The surface this nanobody covered, on a phosphoribosyltransferase domain-containing protein from Acaryochloris, was mostly helical, with exposed leucines and valines, a tryptophan in a neighboring loop, and charged side chains around the edges. All structures and binding effects described here were computed, and none was measured.

Target sequence: MLPLLAWGHYQGPLKQLLGRLKYDQQAQVARLLGQLLGVTWLETQSHHRQPIVVPIPLHKVRQRERGYNQSALIANSFCQFTGLNVMLNGLVRVRATAAQFSLSPQDRLTNVSEAFRVGPELAQKSRGSKIVLLDDIYTTGATINSAVETLSQAGFQVVEIVVVAKA

Starting nanobody, numbered sequentially rather than by an antibody scheme: EVQLVESGGGLVQAGGSLRLSCVASGIRLRFSLLAWYRQPPGNERDWVATIVGDLIFYADSVKGRFTVSRDNAKNTLYLQMNSLEPEDTATYYCWDGKSDIWGQGTLVTVSS

Computed backbone of the complex, before any changes:
Amino acid sequence: MLPLLAWGHYQGPLKQLLGRLKYDQQAQVARLLGQLLGVTWLETQSHHRQPIVVPIPLHKVRQRERGYNQSALIANSFCQFTGLNVMLNGLVRVRATAAQFSLSPQDRLTNVSEAFRVGPELAQKSRGSKIVLLDDIYTTGATINSAVETLSQAGFQVVEIVVVAKA
Amino acid sequence: EVQLVESGGGLVQAGGSLRLSCVASGIRLRFSLLAWYRQPPGNERDWVATIVGDLIFYADSVKGRFTVSRDNAKNTLYLQMNSLEPEDTATYYCWDGKSDIWGQGTLVTVSS
Repeated sequence: MLPLLAWGHYQGPLKQLLGRLKYDQQAQVARLLGQLLGVTWLETQSHHRQPIVVPIPLHKVRQRERGYNQSALIANSFCQFTGLNVMLNGLVRVRATAAQFSLSPQDRLTNVSEAFRVGPELAQKSRGSKIVLLDDIYTTGATINSAVETLSQAGFQVVEIVVVAKA
Repeated sequence: EVQLVESGGGLVQAGGSLRLSCVASGIRLRFSLLAWYRQPPGNERDWVATIVGDLIFYADSVKGRFTVSRDNAKNTLYLQMNSLEPEDTATYYCWDGKSDIWGQGTLVTVSS
């Protein structure tokens, strides 16, 4: 079980607040949440030597809608505050093709393919490099587990998960 | 261990002003996302305002009338309410986004 650092809880008031932010406010808040998460990380963690921080990539559909990757903004702010190295494109999503005949309509609405590959910048790093994965919200951990598996199979060591909020 | 205690509620005439306080213990408000909510009688809790870092966000219904501030030395969140209307009558709660803890609330009654 990998260590999980969460700044707060994603339920009730926080969930409602984040859902009510206007588009331009979301980026500003993401930068501030990165700083708050950075304070928590420095205060509460036994620090690994020089890990690379890798944000979980946003789905391409959501990136077109927003024009930015929220986890990338949080990761950049977090790393500017903590002094850690960030690789914003360390992971990329690979949309797995699922046979539509095997999915019910309800499964298509809720079934999200969580396939990743290592991005070109991270692929150039030495095997055994230590990774901190960063995401905005931790729910069931399915996305995180897929990312951990991808990185492990590529020879990297995920040492910690960092999220703004945990459901 | 985290506690939030609201105070400053009371009865005030329409057009009047009131300042609410939320004193925190067990957490430093400087490093949190803080909000005011209110619950009118018989209704759901409504968001009033949020402060995070230097950014402050207000519900449309209170913009220009309410002001949020934070005193880090006193670990206290404030809500300055001006030009109060009877529709502002509610129990006001402070909330800390880091701990997801609420205060017990302070009642504000605005008479016509």

Replacements were always made in the binder, on the best design so far, called the template.

The first design was S32T+L55F+F57R+G97Y. In CDR2, L55 had rested against target Q28 and L32, and F57 against L21, Q25 and V29; S32 and G97 had only grazed the region around target W7. It was predicted to bind far more weakly. No reliable binding mode emerged, perhaps because arginine brought charge to a largely nonpolar patch, or because tyrosine needed more room than glycine.

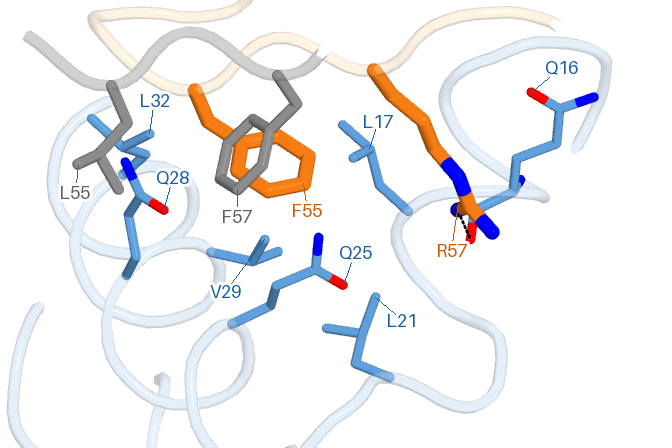
L55F and F57R near target L21, Q25, Q28, V29 and L32, with old side chains gray, new ones orange and target residues blue. Each close-up shows one of several predicted models, with close polar atoms joined by dashes; the text follows the consensus of the predictions, so the two can differ.

F31Y+L33Y changed CDR1, where F31 had lain against target V39 and L33 against W7 and L17. This was a much poorer predicted binder, and its position on the target was uncertain. Both replacements brought hydroxyls to hydrophobic contacts, where burial without a partner would be costly.

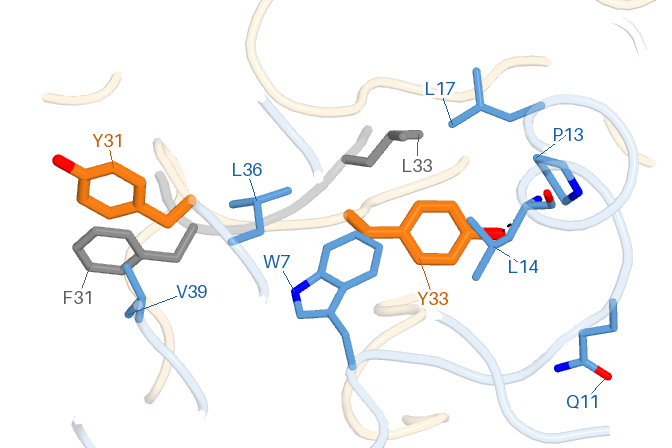
F31Y and L33Y with target W7, L14, L17, L36 and V39.

In F31P+D100F, the residues exchanged had touched target V39 and, from CDR3, target H9. The pair was computed to be unfavorable. The model could not place the binder with confidence; proline may have distorted CDR1, though the loss of aspartate could also have mattered.

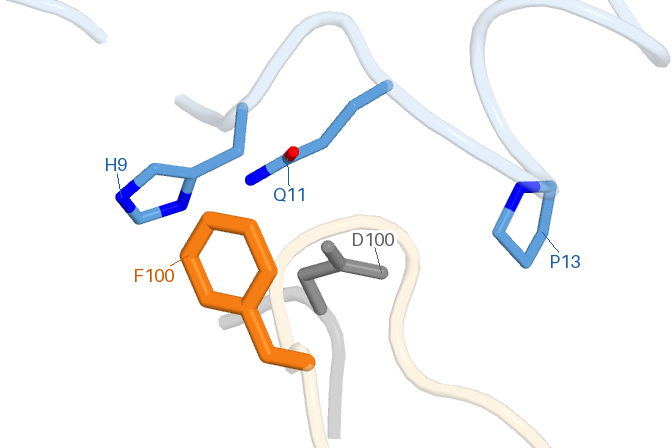
D100F, laid onto the template's pose, beside target H9, Q11 and P13.

S32G+S99P replaced serines that had only brushed the target, S32 at W7 and L36, and S99 at H9. The result was expected to be a far weaker binder, with no dependable pose. Such light contacts hardly explained it, but glycine loosens a backbone and proline constrains one, so loop shape may have suffered.

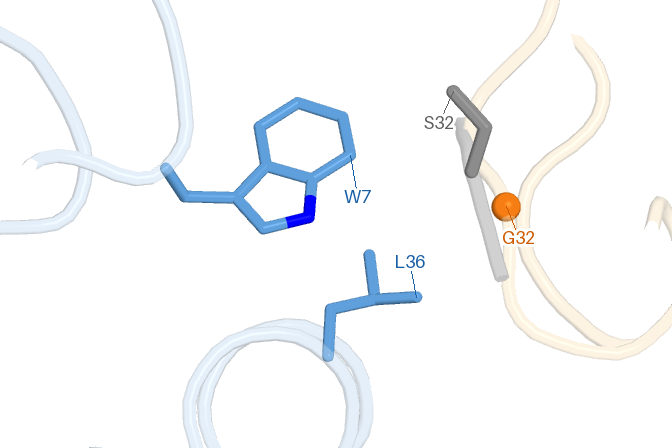
S32G beside target W7 and L36.

Next came F31M+K98L, at the contacts with target V39 and W7, respectively. It was a poorer predicted binder. M31 reached target L36 as well as V39, and L98 stayed against W7, but framework Y37 lost its hydrogen bond to the backbone of target P13. The added nonpolar contact apparently did not make up for changes elsewhere.

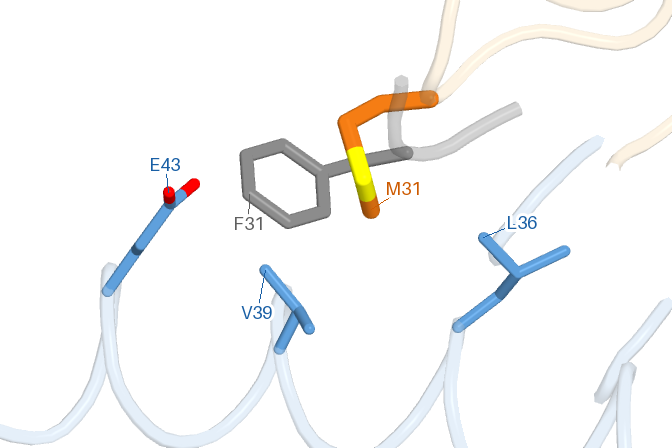
F31M with target L36, V39 and E43.

F31L+L33R+V52R+W95R altered residues that had met target V39, W7 and L17, L32, and P13 and L14, in that order. The combination was predicted to diminish binding greatly. No convincing complex formed, plausibly because these hydrophobic sites offered arginines nothing to compensate for burying their charge.

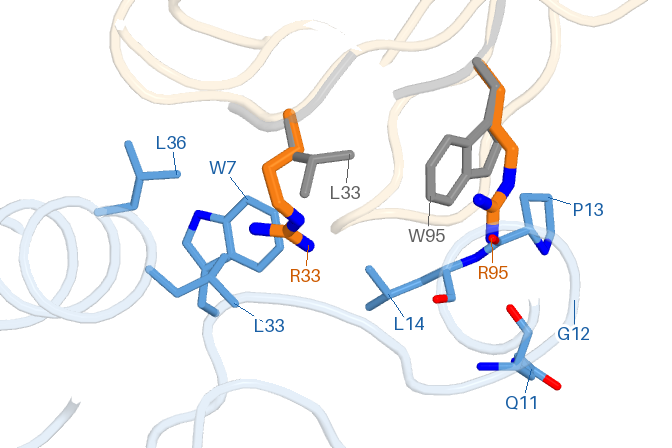
L33R and W95R, laid onto the template's pose, near target W7, P13, L14 and L36.

R28E+L33Y involved the CDR1 arginine that had formed a salt bridge with target E43, and the leucine against W7 and L17. Binding was predicted to be far weaker, and the pose was unresolved. Glutamate would be expected to repel E43, although the tyrosine could have been equally responsible.

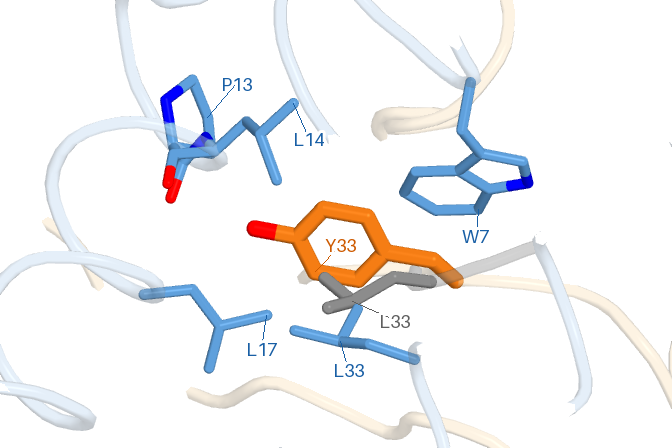
L33Y among target W7, P13, L14 and L17.

With F31L+T50V, the side chains touching target V39 and, from CDR2, L17 both became aliphatic. This design was expected to be a much stronger binder and became the template. L31 contacted target L36 and V39, and its backbone hydrogen-bonded to W7, while V50 kept the L17 contact. Binder D46 gained a salt bridge with target R20, and binder K98 formed hydrogen bonds involving the backbone at target W7 and H9. The benefit may have come from a better seating of the whole binder, and could not be assigned to either replacement.

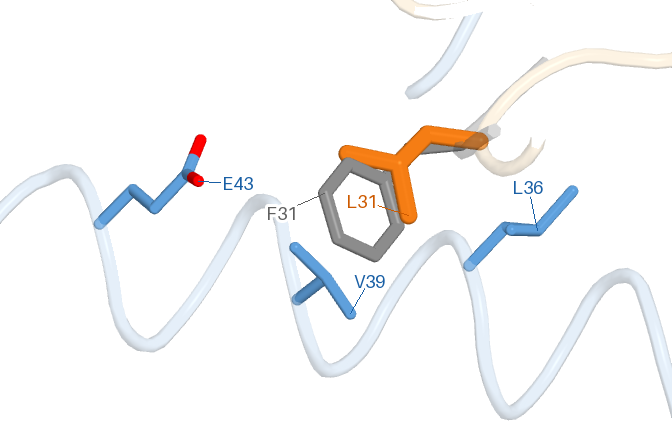
F31L with target L36, V39 and E43.

On this template, S32L+D100E enlarged a serine that had skimmed target W7 and L36 and an aspartate that now lay against Q11. It was computed to be strongly unfavorable. The new leucine found no lasting contact and the glutamate only grazed target H9. The binder shifted, losing the salt bridges to target E43 and R20 and the backbone hydrogen bond from position 31, which suggested that the extra bulk fitted poorly.

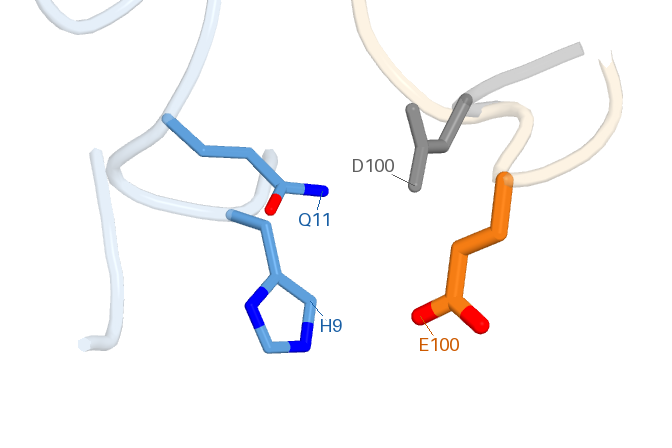
D100E near target H9 and Q11, with the old binder laid onto the new pose.

S32G+G53Y paired that same lightly touching serine with a CDR2 glycine that had just reached target L32. The design was predicted to bind much more weakly. Y53 lay against target L32 and L36, but G32 held no contact and binder L31 lost its hydrogen bond to W7. A loosened CDR1 or a strained CDR2 turn may have outweighed the new packing.

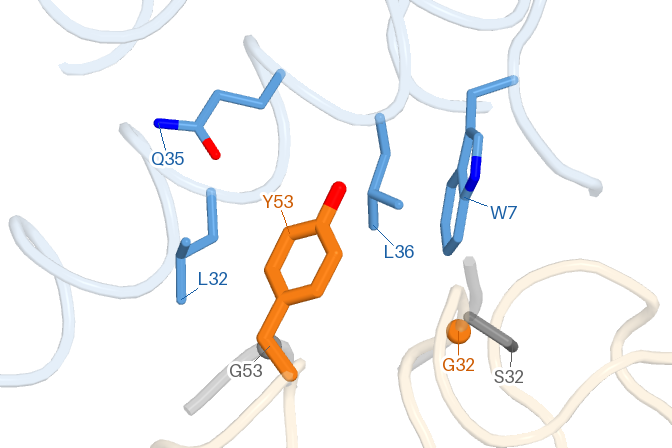
G53Y and S32G with target W7, L32, Q35 and L36.

In L33Y+G53V, the old leucine had contacted target W7, and the glycine had been at the edge of target L32. A far poorer predicted binder resulted. Y33 met target W7 and L14 and hydrogen-bonded to the backbone of Q11 and L14, while V53 reached target L32 and L36. However, the binder moved and gave up its R20 salt bridge and the contact between V50 and target L17. The larger residues seemed to gain their contacts by displacing the rest of the interface.

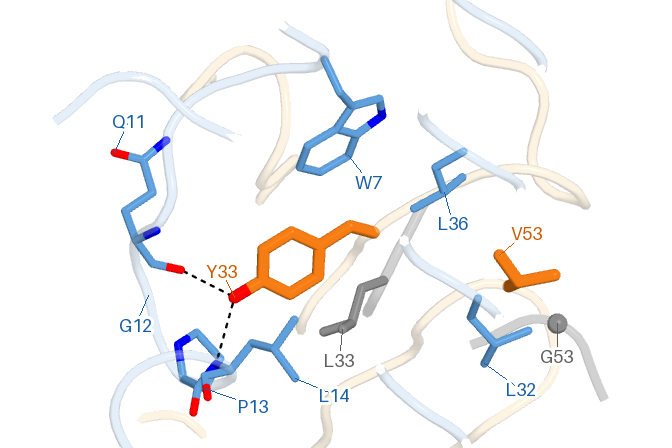
L33Y and G53V with target W7, Q11, L14, L32 and L36.

L31F+V50T+F57L+D100G restored the starting residues facing target L36 and V39 and target L17, and shrank F57, which had covered L21, Q25 and V29, and D100, which had touched Q11. It was predicted to boost binding and was adopted as the template. F31 only brushed L36, T50 retained L17, L57 touched just Q25, and G100 made no persistent contact. Elsewhere, binder W47 gained a backbone hydrogen bond to target Q16, Y37 settled against P13 again, and K98 traded its earlier hydrogen bonds for one to T40. Since only F57L+D100G now separated this design from the start, that pair accounted for the net gain, possibly by letting the binder sit more comfortably.

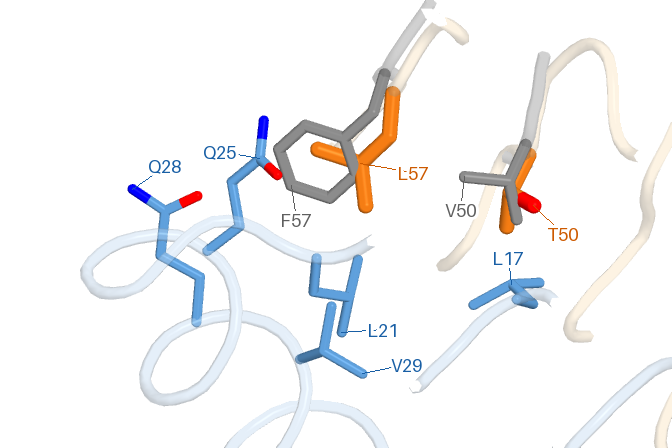
F57L and V50T with target L17, L21, Q25, Q28 and V29.

V52I+I56T changed CDR2, where V52 had touched target L32 and I56 had stayed clear of the target. This design was predicted to bind more tightly and was carried forward. I52 spanned target L32 and L36, while T56 remained out of contact. Isoleucine's extra carbon probably filled space on the leucine patch, though a contribution from threonine could not be excluded.

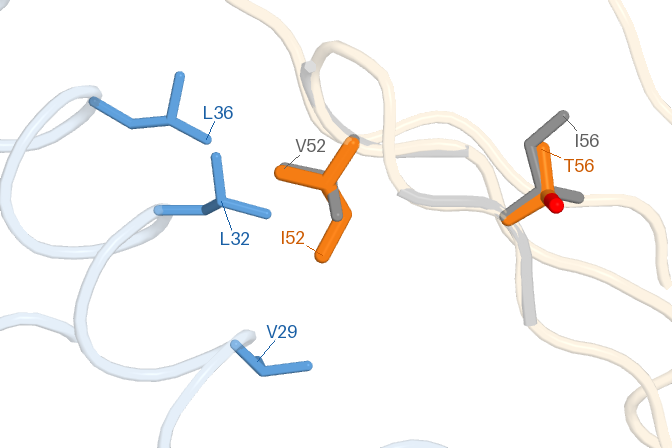
V52I and I56T with target V29, L32 and L36.

S32G+L33D+T50N+I52Y replaced residues that had, respectively, grazed target L36 and rested against W7, L17, and the L32 and L36 patch. The set was computed to be highly unfavorable, and no trustworthy pose was found. Aspartate and asparagine were probably too polar for these surfaces, and tyrosine may have been too large.

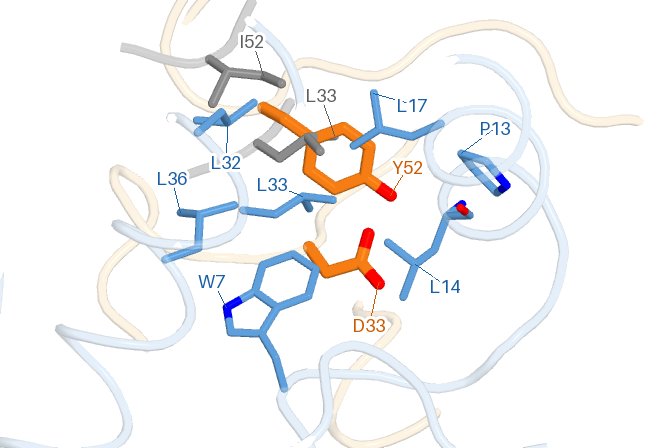
I52Y and L33D with target W7, L17, L32 and L36.

R28P+I52K+G97D+K98E concerned the salt bridge to target E43, the contact with L32 and L36, a glycine skimming W7 and G8, and the lysine against W7 and T40. It was expected to be a much weaker binder. Its placement was uncertain; likely causes included the lost salt bridge, lysine on the leucine patch and new acidic groups near target W7 and E43.

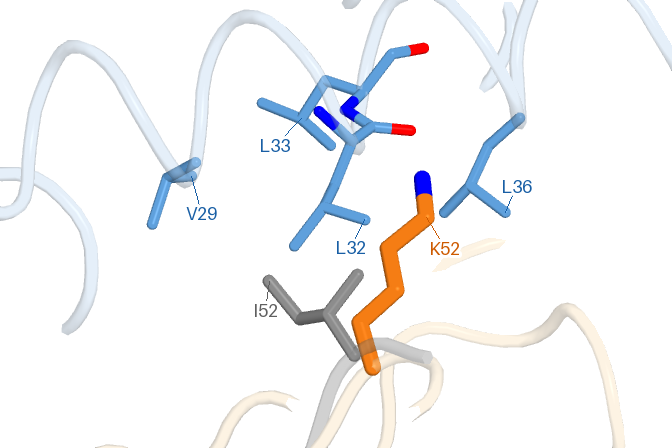
I52K, laid onto the template's pose, with target V29, L32, L33 and L36.

G97A+K98R made modest CDR3 changes at the glycine near target W7 and G8 and the lysine that had touched W7 and hydrogen-bonded to T40. The pair was predicted to diminish binding. Both new residues contacted target W7 and made backbone hydrogen bonds to H9, and R98 kept T40 while adding a salt bridge with E43. These contacts did not explain the outcome.

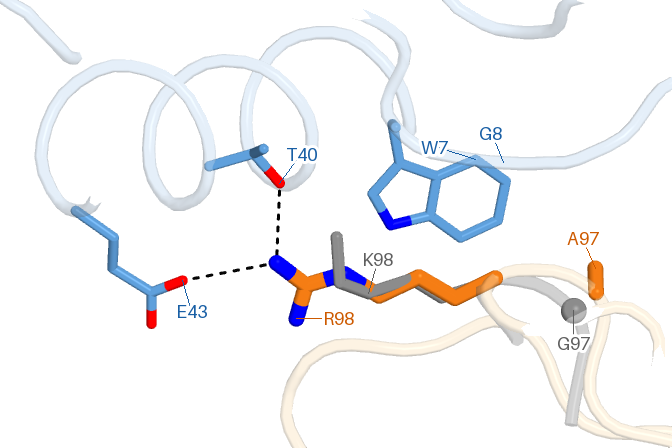
G97A and K98R with target W7, G8, T40 and E43.

The best design overall was therefore the template carrying V52I+I56T+F57L+D100G relative to the start. It was a far better predicted binder than the starting nanobody, with a confidently modelled interface.

Final sequence: EVQLVESGGGLVQAGGSLRLSCVASGIRLRFSLLAWYRQPPGNERDWVATIIGDLTLYADSVKGRFTVSRDNAKNTLYLQMNSLEPEDTATYYCWDGKSGIWGQGTLVTVSS

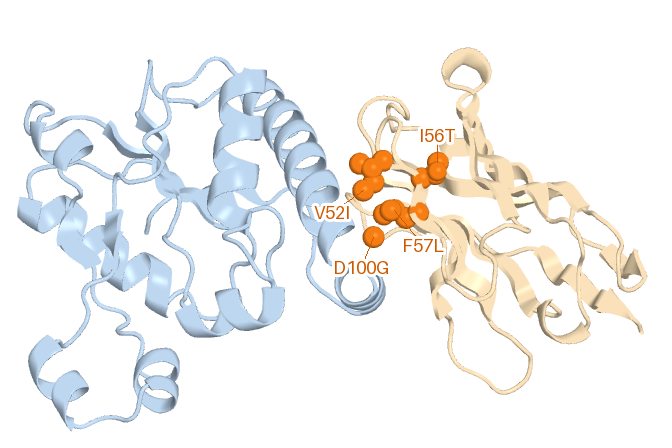
The final complex, with the target pale blue, the binder pale orange and side chains that differ from the start as orange spheres.

Taken together, the predictions favored a hydrophobic center of well-fitting side chains: binder L33 against target W7, I52 against L32 and L36, L55 against Q28 and L32, and F31 against V39 and F81. Binder W47 and T50 covered target L17, while Y37, W95 and W102 gathered around P13. Leucine at 31 and valine at 50 also served together, and smaller residues at 57 and 100 were favored as a pair. Charge belonged at the rim, with binder R28, D46 and D60 facing target E43, R20 and K22, and K98 reaching T40.

The predictions argued against charged or bulky aromatic residues at binder positions 33 and 52, new prolines in the contacting loops, and replacement of R28, S32, G53 or G97, although each was tested only alongside other changes. Preserving the overall fit appeared to matter more than adding contacts.